An exposed β-strand poses a double chemical problem: its backbone needs hydrogen-bond partners in precise register, while the nonpolar side chains around it need a complementary cover. The site considered here, on a B30.2/SPRY domain-containing protein from Solitalea canadensis, presents such a strand among aromatic, aliphatic and charged groups.

Target sequence: MYYDFNNKKSTSIDSLFSSKAKAVYNAIDTNIISVRTKLLIWDDPTMEMFYNNIFINGRYYYPVPYFEKDDYSSIGIKSEDIYSSKTPCGLTKDFTIYVLDSKRGNYWKGLKPSEHMPKDWKNGFSKGVCVNNKKGIVIYWFVIW

Starting minibinder, 63 residues: MSEFEEELLEEAGEDEEERELVREVLEEVRELLEDWDIDGFVRSDPEGKDGKRFVLILRLRRR

Initially, the binder's second strand, from Phe54 to Leu60, pairs with the target strand spanning Val138 to Ile144. Its second helix lies across target Trp108, Tyr140 and Phe142. All structures and binding outcomes described here come from computation, and none has been measured. Each candidate is built from, and compared with, the best design so far.

## E28A and L60F

Combining E28A in the second helix with L60F in the second strand is computed to be unfavorable. Alanine cannot keep the glutamate's salt bridge to target Lys127 or its hydrogen bond to Tyr140. The pose shifts, and the backbone bond of binder residue 60 moves from target Val138 to Gly136. Either lost polar pairing or added bulk could be responsible, and neither substitution is kept.

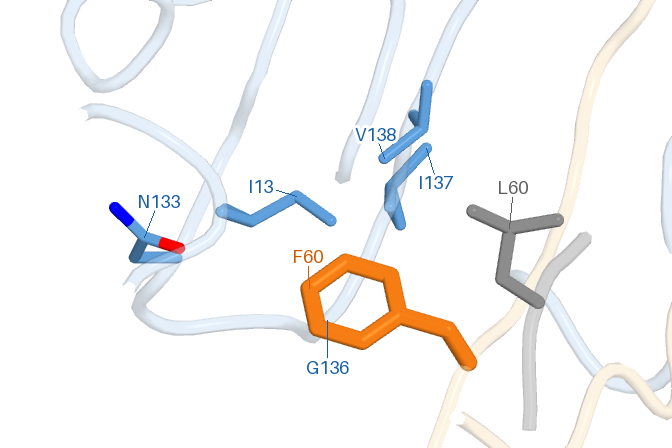
L60F near target Ile13, Gly136 and Val138, with the old binder overlaid on the new pose, the old side chain gray, the new one orange and target residues blue. Only one of the repeated predictions is pictured each time, with dashes for its possible hydrogen bonds; the discussion ignores those that don't recur across predictions.

## V25L, W36T and R53Y

The predicted effect of V25L, W36T and R53Y together is negative. Binder Leu25 meets target Tyr140 but misses Phe142. Where tryptophan covered target Ile13, Leu16, Phe17 and Val138, the small threonine reaches only Ile13. In a shifted pose, binder loop residue 53 trades hydrogen bonds with target Arg36 and Ser114 for the Glu68 backbone. Reduced nonpolar coverage may contribute, and the starting design stands.

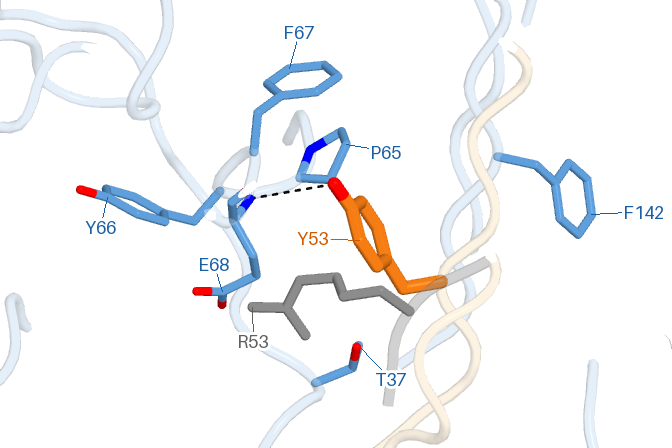
R53Y near target Thr37, Pro65 and Glu68, with the old binder overlaid on the new pose.

## V29F and L33M

The pair V29F and L33M is predicted to be severely damaging and is discarded. Originally, binder Val29 in the second helix rests against target Tyr140, and Leu33 in the following loop against target Phe17. The candidate cannot be placed reliably, so crowding by the larger phenylalanine is only a conjecture.

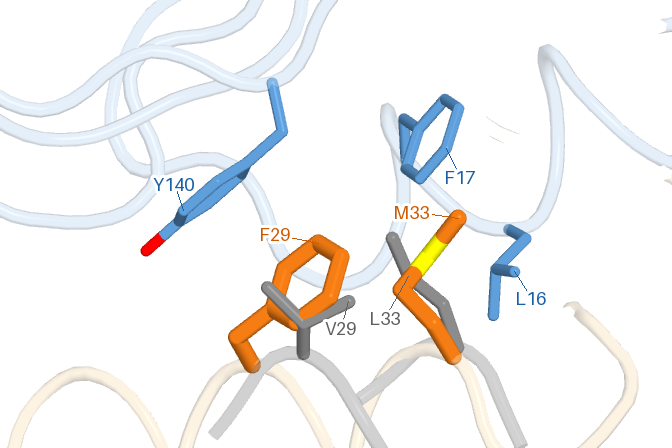
L33M and V29F with target Leu16, Phe17 and Tyr140.

## F54Y and L60M

In the second strand, F54Y with L60M is computed to be favorable, giving a new best design so far. Both positions keep their backbone hydrogen bonds. Binder Tyr54 stays against target Trp108 and Ile144 but leaves Phe142, while flexible Met60 preserves the contacts with target Val138 and Tyr140. Binder Glu17 also gains a hydrogen bond to target Trp108. Neither substitution can be credited separately.

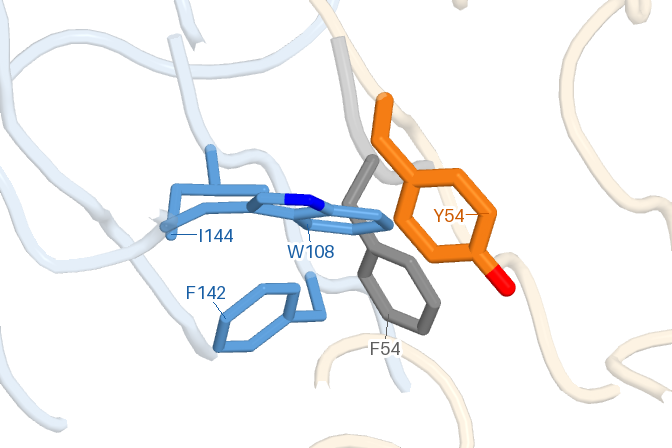
F54Y beside target Trp108, Phe142 and Ile144.

## F41Y and R53Y

Introducing F41Y and R53Y has a negative predicted effect, and neither is retained. Binder Tyr41, in the first strand, gains hydrogen bonding to target Asp71, where phenylalanine only grazed Ile75. However, the pose shifts, and binder residue 53 gives up target Val35, Arg36 and Trp145, touching just Thr37 and Lys38. A rigid ring may suit this loop less well than flexible arginine.

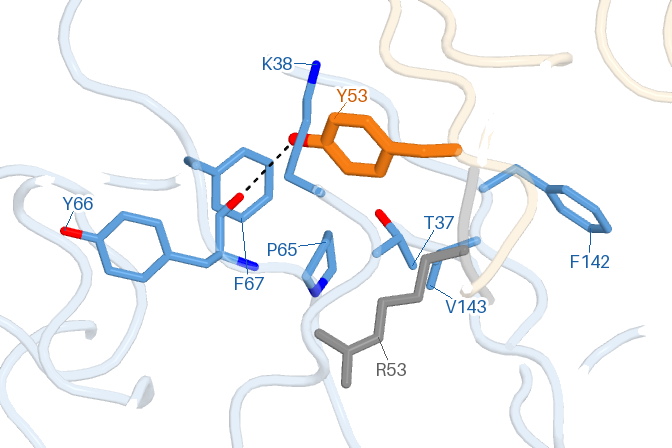
R53Y near target Thr37 and Lys38, with the old binder overlaid on the new pose.

## E17W

E17W, in the second helix, is predicted to be tolerated, with essentially no change. The new ring touches target Trp108, but the glutamate's hydrogen bonds to Trp108 and the Lys109 backbone disappear. Aromatic contact may roughly offset these losses. The best design so far keeps Glu17.

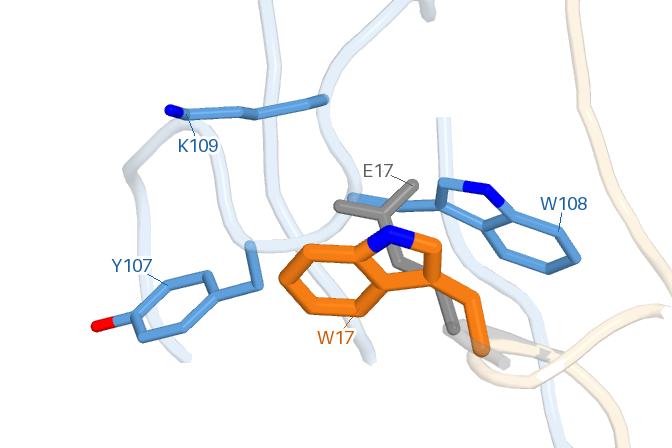
E17W beside target Tyr107, Trp108 and Lys109.

## W36Y

In the first strand, W36Y is predicted to be advantageous and is carried forward. Tyrosine contacts target Ile13 and Val138 just as tryptophan does in the preceding best design, and binder Ser44 gains contact with target Thr37. A smaller aromatic ring may settle more easily on this patch, although such similar contacts do not really explain the gain.

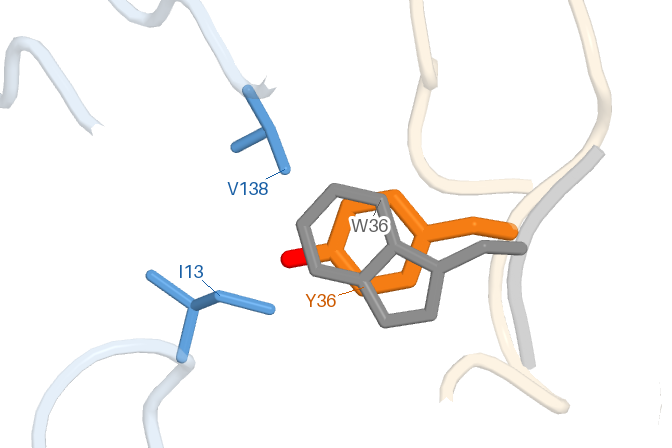
W36Y with target Ile13 and Val138.

## D15L, E28W and G48V

The candidate bearing D15L, E28W and G48V is computed to be strongly unfavorable and is dropped. In the binder's loops, Leu15 leans on target Trp108 and Val48 finds no lasting partner. Binder Trp28 covers target Leu100, Lys127 and Tyr140 but forfeits the salt bridge and hydrogen bond. As with E28A, the result suggests that the carboxylate matters, though neither candidate isolates it.

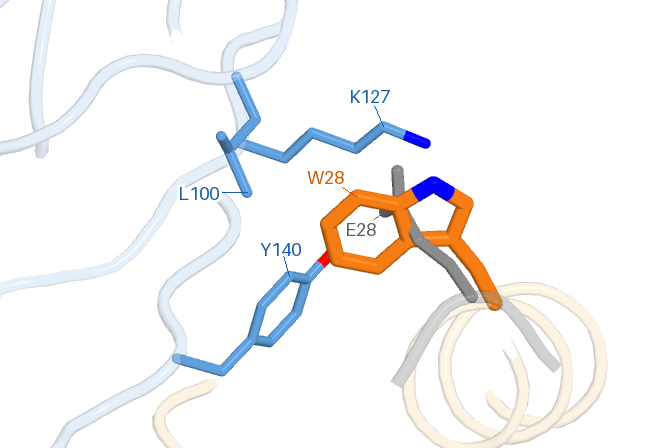
E28W among target Leu100, Lys127 and Tyr140.

## G40V

For G40V, in the first strand, the predicted effect is strongly negative, so glycine stays. Glycine lies at the fringe of target Ile75, whereas valine makes no persistent contact. The binder shifts, and its Glu17 and Leu21 lose target Trp108. A branched side chain plausibly disturbs the binder's own fold or its seating.

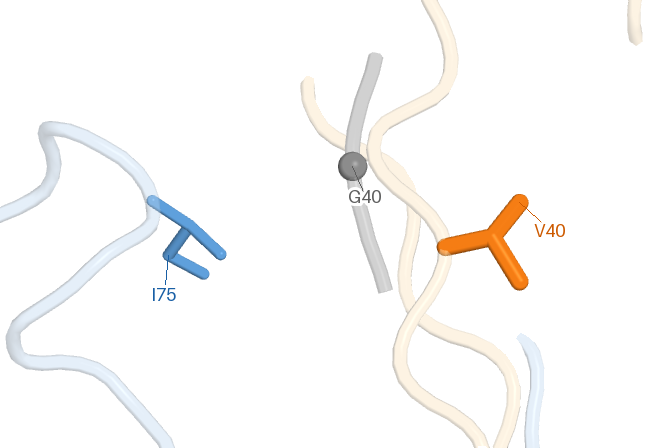
G40V near target Ile75.

## F41L and Y54R

Together, F41L and Y54R are predicted to be highly damaging and are not adopted. Binder residue 41 remains marginal to target Ile75. Binder Arg54 keeps contact with target Trp108 and the backbone bond to Ile144, but no longer nestles against that isoleucine. A charged group is probably a poor replacement for a ring here, though F41L may also contribute.

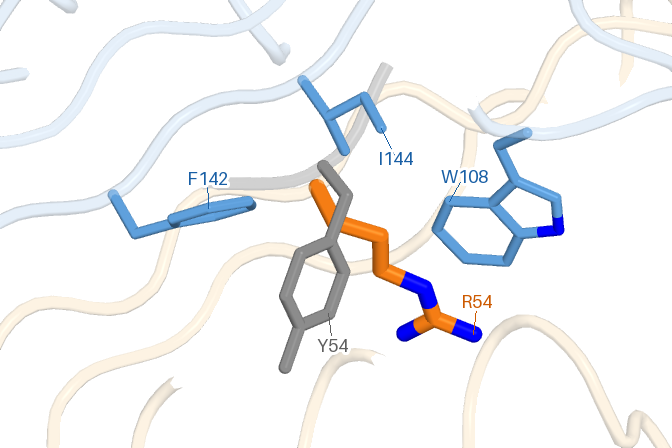
Y54R with target Trp108, Phe142 and Ile144.

## V25A and Y54F

Pairing V25A with the reversion Y54F is computed to be about neutral, leaving the best design so far unchanged. Binder Ala25 retains target Tyr140 but loses Phe142, which binder Phe54 now reaches alongside Trp108 and Ile144. Binder Phe41 gains target Asp71 and Tyr72, while some helix contacts lapse. These changes may cancel.

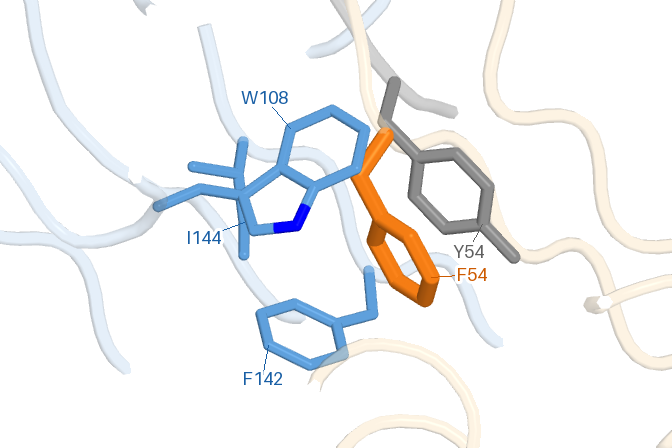
Y54F among target Trp108, Phe142 and Ile144.

## D39E, S44I and K52D

The predicted effect of D39E, S44I and K52D is positive, and all three are carried forward. Binder Lys52 only skirted target Leu111 and Trp145, whereas Asp52 forms a salt bridge with target Arg36 and touches Leu39. In the binder's first strand, Glu39 has no stable partner and Ile44 merely brushes target Thr37.

Elsewhere, binder Asp50 gains a backbone bond to target Leu39, and binder Pro46 meets target Trp108 and Leu111 as binder Glu17 and Leu21 leave that tryptophan. Charge reversal is an attractive explanation for the gain, but it is not tested alone.

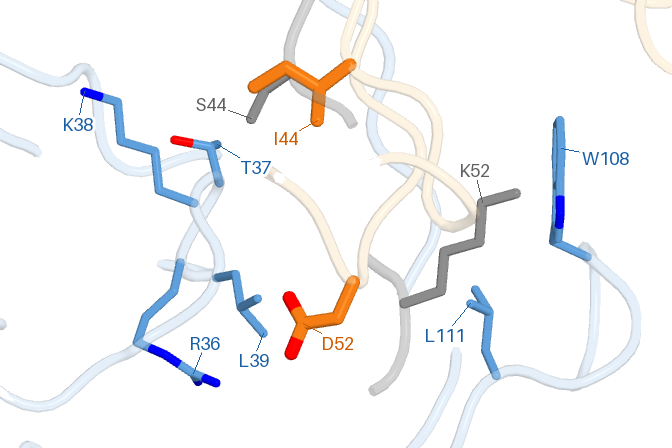
K52D and S44I near target Arg36, Thr37, Leu39 and Leu111.

## Y54F

Made alone, Y54F is computed to be strongly unfavorable, and tyrosine is retained. Binder Phe54 keeps its interactions with target Ile144, but both it and binder Pro46 lose target Trp108, which returns to the binder's helix. Because this reversion was tolerated earlier alongside V25A, the value of the hydroxyl seems to depend on context, perhaps on the new loop contacts.

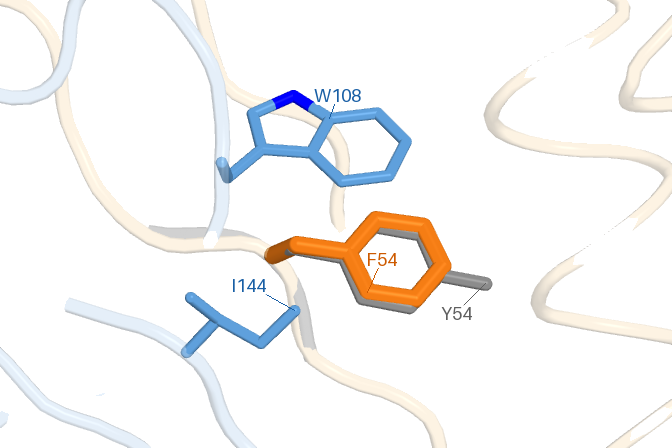
Y54F beside target Trp108 and Ile144.

## G40S and Y54F

With G40S accompanying Y54F, the predicted effect is negative, and the pair is set aside. Binder Ser40 touches target Ile75 and hydrogen-bonds to its backbone, while binder Phe54 holds both target Trp108 and Ile144. The penalty is milder than for Y54F alone, suggesting that small, polar serine partly compensates at a position where valine fits badly.

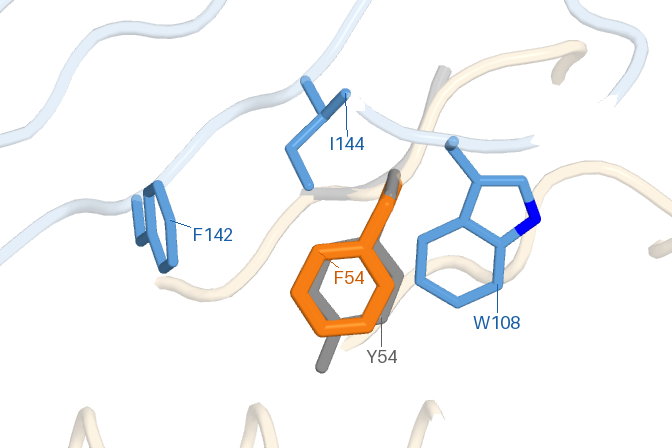
Y54F with target Trp108, Phe142 and Ile144.

## D35E and R59I

D35E combined with R59I is predicted to be damaging, so neither is kept. Binder loop residue 35 loses a marginal contact with target Lys9. Binder Ile59 finds nonpolar partners in target Tyr72, Ile75, Ile82 and Ile139, but cannot reproduce arginine's hydrogen bonds to the Ile75 and Gly76 backbone. The pose shifts, possibly because those bonds help orient the second strand.

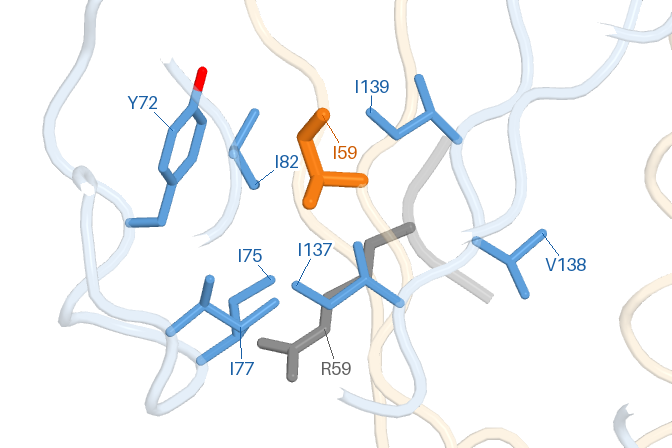
R59I near target Tyr72, Ile75, Ile82 and Ile139, with the old binder overlaid on the new pose.

## D35E and Y54F

The combination of D35E and Y54F is computed to be markedly unfavorable and is rejected. Binder Glu35 again lacks a regular partner. Binder Phe54 keeps its backbone bond but exchanges side-chain contact with target Trp108 and Ile144 for Phe142. As the pose shifts, binder Leu32 loses target Lys20 and Leu100. The result resembles that of Y54F alone, leaving the role of D35E uncertain.

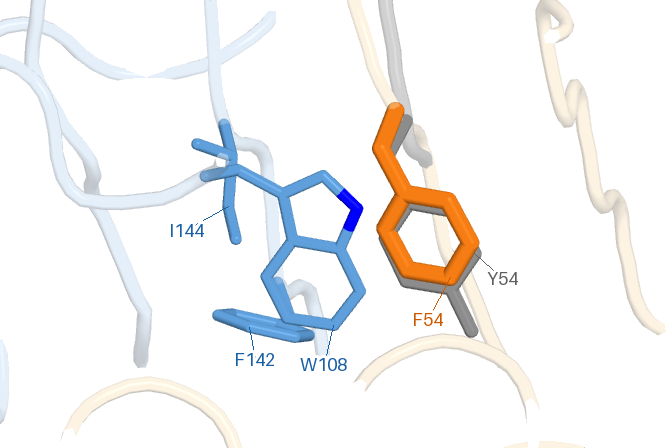
Y54F near target Trp108, Phe142 and Ile144.

## The resulting design and the site's preferences

The overall best design carries W36Y, D39E, S44I, K52D, F54Y and L60M. It is predicted to be far more favorable than the start, with a confidently modelled interface.

Final sequence: MSEFEEELLEEAGEDEEERELVREVLEEVRELLEDYDIEGFVRIDPEGKDGDRYVLILRMRRR

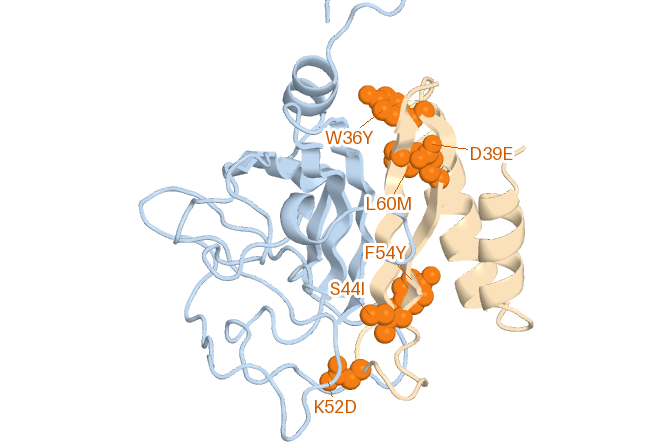
The final complex, with the target pale blue, the binder pale orange and side chains that differ from the start as orange spheres.

The predictions favor a binder strand whose residues 54, 56, 58 and 60 pair with the backbone of target Ile144, Phe142, Tyr140 and Val138. Beside it, aliphatic binder residues 21, 25, 29, 32 and 33 cover target Phe142, Tyr140 and Phe17. Single substitutions support tyrosine at binder position 36, against target Ile13 and Val138, and, in the final context, at position 54, against target Trp108 and Ile144. They also favor glycine over valine at binder position 40.

Less directly, combined substitutions favor a polar rim: binder Glu28 facing target Lys127 and Tyr140, binder Asp52 facing target Arg36, and binder Arg53 and Arg59 donating hydrogen bonds to target loop backbones. Methionine appears well suited to binder position 60. The predictions argue against replacing those polar groups merely to add nonpolar contact, and suggest avoiding phenylalanine at binder positions 29 and 60, a small residue at 36 and arginine at 54.